Engineer: The target is the flagellar protein FliS from Eubacteriales: MTREEINQFSVRISQSNRTQIVVITYEIIINYLDSARDSFDNSNVTDFVRNVRKARQFVNELSSVLDFRYKISFELMNLYMFANECLLKSELRREDVNLEVVRDMMIKLRDSFETVSKQDNSKPVMQVREKVYEGLTYGKNGMGTVMVSK

The starting nanobody, numbered sequentially like the target, is: EVQLVESGGGLVRAGGSLRLSCAASLRLFSSSLAAVGWFRQDPGKEREFVAAIYWKAGYTSYPDSVKGRFTISKDNARNAVYLQMNNLKPEDTAVYYCAVGDFPLSSPELYAYWGQGTQVTVSS

The two are predicted to dock like this:
Amino acid sequence: MTREEINQFSVRISQSNRTQIVVITYEIIINYLDSARDSFDNSNVTDFVRNVRKARQFVNELSSVLDFRYKISFELMNLYMFANECLLKSELRREDVNLEVVRDMMIKLRDSFETVSKQDNSKPVMQVREKVYEGLTYGKNGMGTVMVSK
Amino acid sequence: EVQLVESGGGLVRAGGSLRLSCAASLRLFSSSLAAVGWFRQDPGKEREFVAAIYWKAGYTSYPDSVKGRFTISKDNARNAVYLQMNNLKPEDTAVYYCAVGDFPLSSPELYAYWGQGTQVTVSS
Repeated sequence: MTREEINQFSVRISQSNRTQIVVITYEIIINYLDSARDSFDNSNVTDFVRNVRKARQFVNELSSVLDFRYKISFELMNLYMFANECLLKSELRREDVNLEVVRDMMIKLRDSFETVSKQDNSKPVMQVREKVYEGLTYGKNGMGTVMVSK
Repeated sequence: EVQLVESGGGLVRAGGSLRLSCAASLRLFSSSLAAVGWFRQDPGKEREFVAAIYWKAGYTSYPDSVKGRFTISKDNARNAVYLQMNNLKPEDTAVYYCAVGDFPLSSPELYAYWGQGTQVTVSS
């Protein structure tokens, strides 16, 4: 991921409420999956593994933000567990294990949450901003972060 | 034209087993997130999610009420989905429908195509 892309995500995160940060997280995952596909097509196994591992880290962050007071969160958890399994298998086997399905899933979820985010009037979440910033870049103090999750 | 055909319903005693089949056209499986679901409906009630299988990836989903007793599976060669129902109980009595949707999860409103239904009756 380029420095310009990281800066663009950082600006968007600082201006985003909780639902909007979930949308950005789906976009980050999709970006790593696209990079993994490019690496795979170019026989760059090292970058393929690295990009798949990064995508899995952000899927795990999505799992950790789920609020199980809502029925949809149980379905999302099951989907994230499936996505995590595909990503882990792809990493360990150095193969494409259902990554197109995972990517299409992330796109559909992003689109669904994007619609909801336009109706969300809650204020930006500064703590979530710092945590996502550590995932892409370091925060102000390089240590203090609150992830998008828990 | 898209058609879904259920079969395998009938009368069975409590504790017995049935295997439902759903045959669907190839056109329904063009999406990477296409899924076949089973729903059941008692008279006067809303349709209840029973099981789903995502065609391309083989991912399956069940509610707690049937988990461990019901198994959904697919046959790529026959374009068919099966619901194996074991240890049947009188409360499993319902009309069972297969349905197809694009990333539909467990939400009946996201399933675009529905079969005609097959009756399952479990006697005590």

Analyst: Every structure and every effect on binding here is computed rather than measured.

Engineer: The binder's L33, in CDR1, rests against target D104, M105 and K108. After the L33S substitution, does binding go down?

Analyst: Yes, predicted binding falls sharply, and the variant has no reliable placement on the target. Serine is probably too small to cover the surface that leucine does.

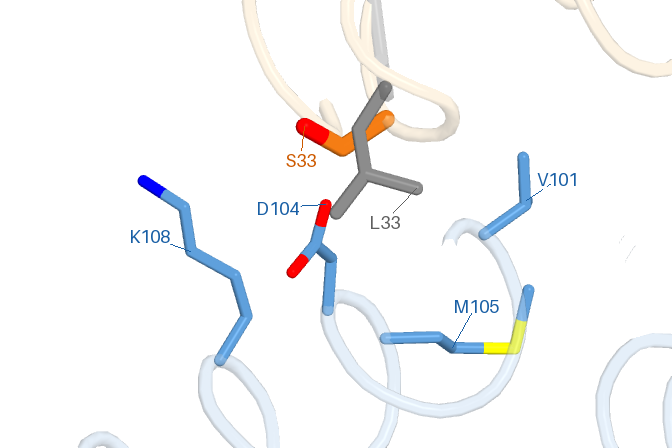
L33S overlaid on the earlier pose near V101, D104, M105 and K108, with the old side chain gray, the new one orange and target residues blue. In every panel, a dashed line is a polar contact in that particular model; some don't hold up in repeat predictions, and the text doesn't count them.

Engineer: F103, in the binder's CDR3, nestles among target L79, M105, K108 and L109. Is F103Y deleterious to binding?

Analyst: Yes, severely so in the prediction, which yields no trustworthy complex. Tyrosine adds only a hydroxyl, but this largely greasy pocket may offer it neither room nor a hydrogen-bond partner.

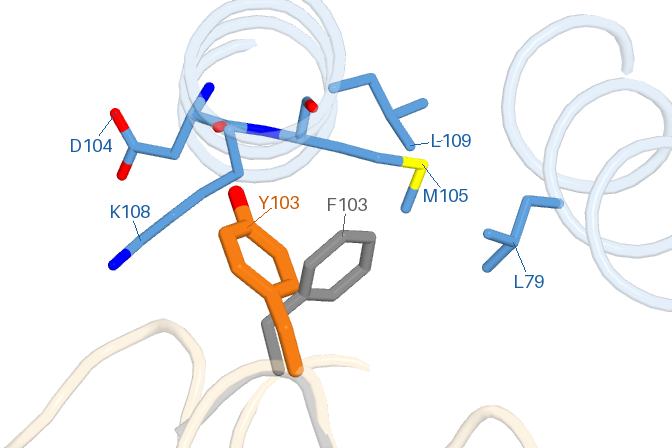
F103Y overlaid on the earlier pose, with target L79, D104, M105, K108 and L109.

Engineer: Next door, the binder's D102 forms a salt bridge with target K108. With D102S, would the complex be more or less stable?

Analyst: Much less stable, as modelled, with no dependable binding position. Serine is short and uncharged, so losing the attraction to the lysine is the likely cause.

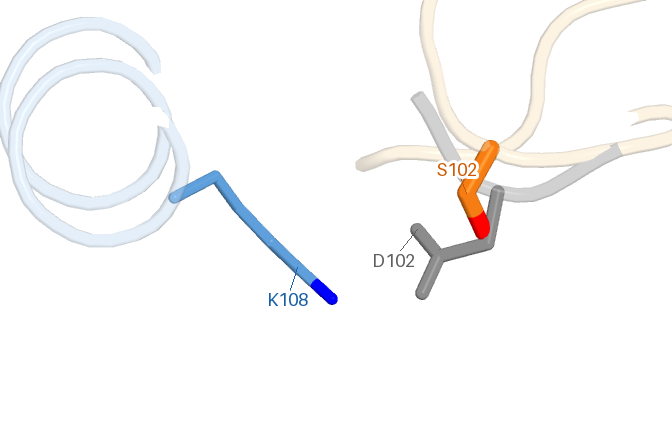
D102S overlaid on the earlier pose, with target K108.

Engineer: A57, in the binder's CDR2, touches target F82 and V101. Is A57W a good or bad idea for binding?

Analyst: A bad idea: predicted affinity drops steeply, and the docking is uncertain. Alanine already reaches both residues, so tryptophan's double ring probably crowds a close fit.

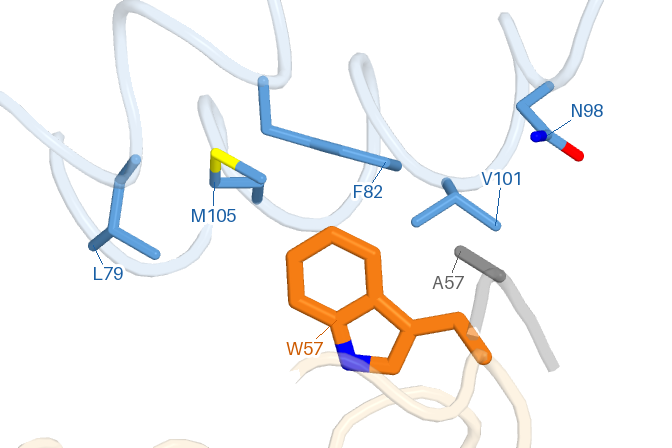
A57W, with target L79, F82, N98, V101 and M105.

Engineer: The binder's S32, in CDR1, hydrogen-bonds to target D104. Does S32A reduce the binder's hold?

Analyst: Yes, the computed hold is far weaker, and no convincing arrangement emerges. Alanine is serine without its hydroxyl, which suggests that the bond to the aspartate matters.

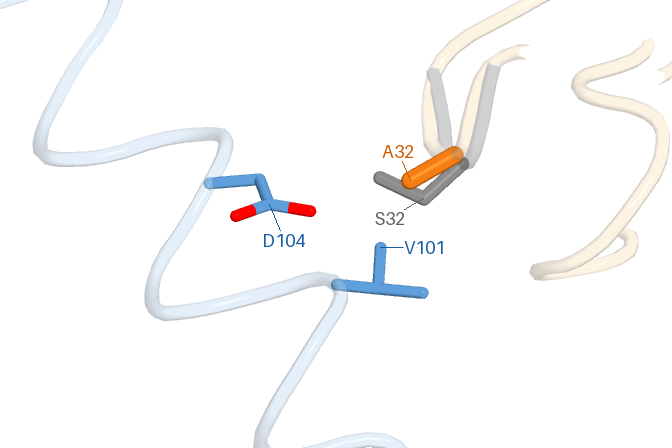
S32A overlaid on the earlier pose, with target V101 and D104.

Engineer: Another binder serine, S106 in CDR3, hydrogen-bonds to target E75. Does binding decline after S106N?

Analyst: Yes, it is predicted to decline a great deal, leaving the binder's position in doubt. Asparagine can also donate hydrogen bonds, but its larger amide may not fit where the hydroxyl meets the glutamate.

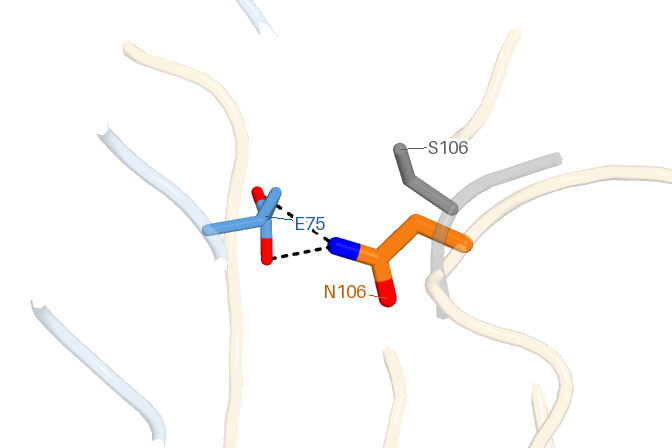
S106N, with target E75.

Engineer: The binder's Y59, in CDR2, lies against target N78, L79 and F82. Is Y59M deleterious?

Analyst: No, it is predicted to be highly advantageous, and this variant becomes the best design so far. M59 keeps L79 and F82, leaves N78 and reaches target M105. The backbone of binder T60 gains a hydrogen bond to N78, while binder F103 loses its M105 contact in this prediction. Flexible methionine plausibly follows the hydrophobic surface better than a rigid ring and lets the neighboring backbone approach.

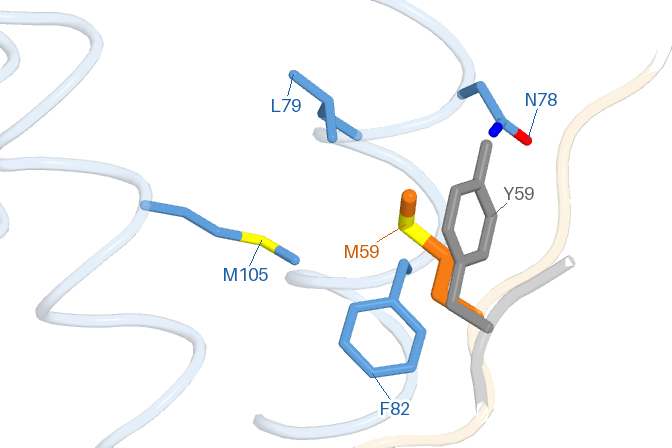
Y59M, with target N78, L79, F82 and M105.

Engineer: The binder's E109, in CDR3, has no consistent contact with the target. If E109T joins M59, is the complex more or less stable?

Analyst: More stable, the prediction says, so the best design so far now carries both substitutions. T109 makes no lasting contact either, so contacts don't explain the gain. Removing a charge or altering the loop's shape might contribute.

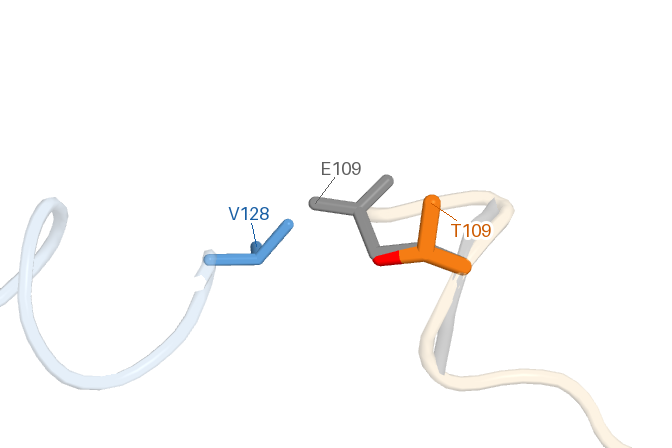
E109T, with the old binder overlaid on the new pose and target V128 shown.

Engineer: The binder's S61, in CDR2, only grazes target N78. Good idea or bad idea, S61G?

Analyst: Bad idea; expected binding drops, and S61 stays. Glycine brushes N78 just as lightly, so the contacts offer no reason. Its flexibility might loosen the stretch holding M59 and T60.

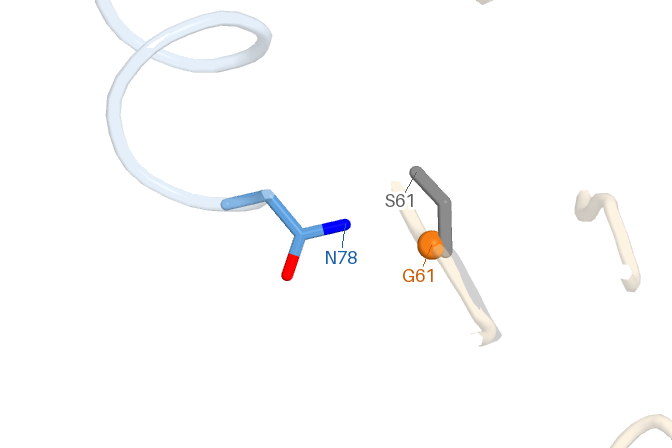
S61G, with target N78.

Engineer: Back at binder S32, which still hydrogen-bonds to target D104, does S32D weaken the hold?

Analyst: Yes, the modelled hold is greatly reduced, with no credible pose. Aspartate would put one negative charge beside another. Together with the alanine result, this suggests the position needs a small hydrogen-bond donor.

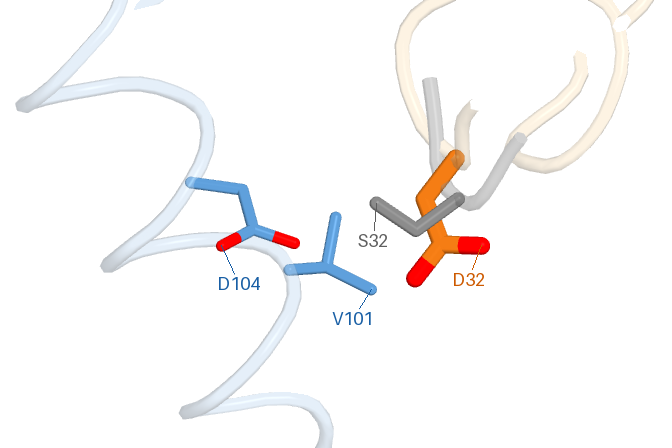
S32D overlaid on the earlier pose, with target V101 and D104.

Engineer: Binder F103 sits against target L79, K108 and L109, and its M105 contact varies between predictions. With M59 and T109 in place, does F103Y lower binding?

Analyst: Yes, predicted binding again plunges, and the complex cannot be placed with confidence. The same result in two backgrounds strengthens the inference that this pocket disfavors the hydroxyl.

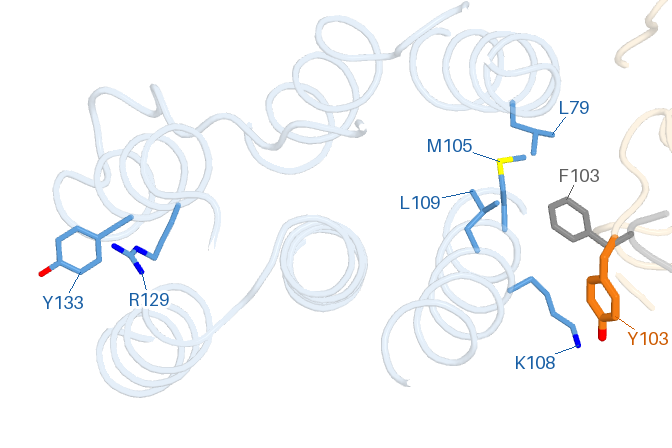
F103Y, with target L79, M105, K108, L109, R129 and Y133.

Engineer: The binder's T109 makes no persistent contact with the target. Is T109V deleterious?

Analyst: Yes, it is computed to be deleterious, so T109 is kept. Valine also stays out of regular contact, leaving the cause unclear. It has nearly threonine's shape with a methyl in place of the hydroxyl, so a neutral polar group may suit this part of the loop better than either a greasy or a charged one.

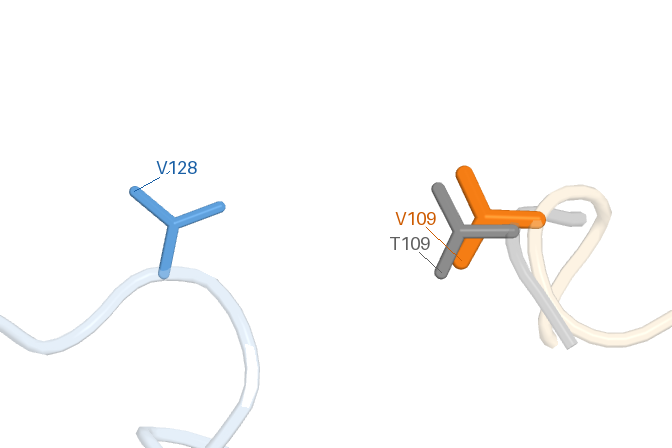
T109V, with target V128.

Engineer: S107, also in the binder's CDR3, has no regular partner on the target. Would S107E make the complex more or less stable?

Analyst: About equally stable in the prediction, so the best design so far keeps S107. Glutamate finds no lasting partner either. The position probably faces solvent enough to accommodate the extra length and charge.

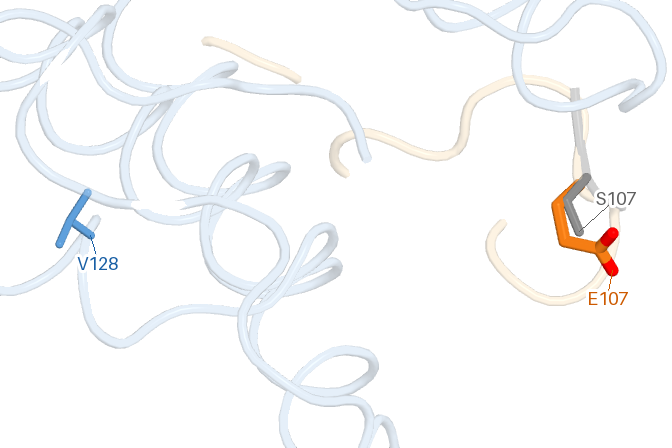
S107E, with target V128.

Engineer: Binder L33 still leans on target D104, M105 and K108. Is L33Q a good or bad idea?

Analyst: A bad idea, with a large predicted loss and no well-defined complex. Glutamine has ample size, but it ends in a polar amide where leucine has a nonpolar fork, and probably fits poorly against M105 and the lysine's carbon chain.

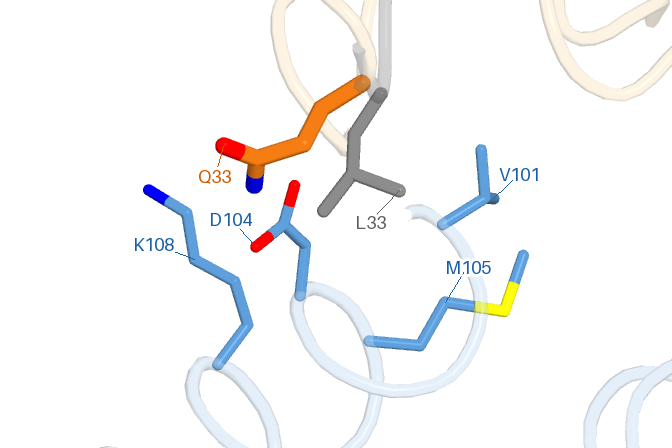
L33Q overlaid on the earlier pose, with target V101, D104, M105 and K108.

Engineer: Starting from that same leucine and its three contacts, does L33T reduce the binder's hold?

Analyst: No, the predicted hold is essentially unaffected, and L33 is retained. T33 still packs against target D104 and M105, and it hydrogen-bonds to K108. Its methyl, which serine lacks, may preserve enough packing while the hydroxyl engages the lysine. Some polarity therefore seems acceptable in a compact, branched side chain.

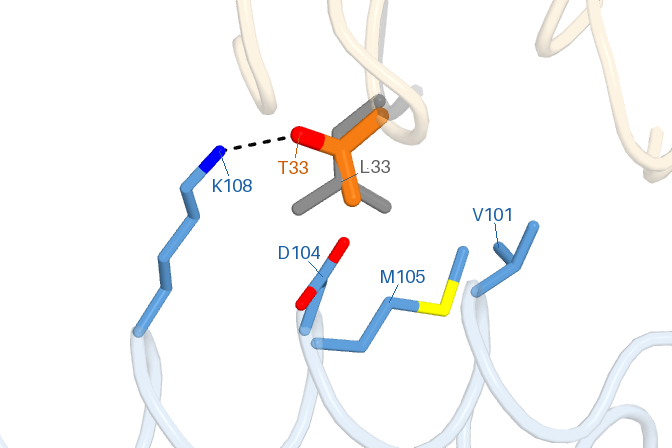
L33T, with target V101, D104, M105 and K108.

Engineer: Which design comes out best overall?

Analyst: The one with Y59M and E109T. Its predicted binding is far better than the starting design's, though the modelled interface is only moderately confident. Its sequence is: EVQLVESGGGLVRAGGSLRLSCAASLRLFSSSLAAVGWFRQDPGKEREFVAAIYWKAGMTSYPDSVKGRFTISKDNARNAVYLQMNNLKPEDTAVYYCAVGDFPLSSPTLYAYWGQGTQVTVSS

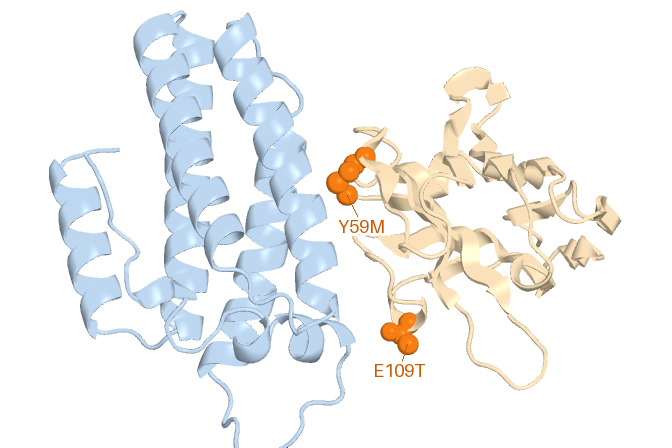
The whole final complex, with the target pale blue, the binder pale orange and the side chains that differ from the start as orange spheres.

Engineer: So what does this target want from a binder?

Analyst: The predictions favor closely fitted nonpolar side chains on the helical surface formed by target L79, F82, V101, M105 and L109. On the binder, that means phenylalanine at 103, methionine at 59, a small alanine at 57, and leucine or threonine at 33. Binder L105 also covers L79, though it was never varied.

Around that patch, they favor matched polar partners: binder D102 for target K108, S32 for D104 and S106 for E75. Binder K56 pairs with target E100, and the T60 backbone bonds to N78, but neither was tested by substitution. Away from direct contact, threonine is preferred at binder 109, while 107 accepts serine or glutamate.

They disfavor extra bulk at binder 57 or 106, a hydroxyl on the ring at 103, serine or glutamine at 33, and glycine at 61. They also argue against removing the charge at 102, or replacing the hydroxyl at 32, whether by trimming it away or by setting an acid beside the target's D104.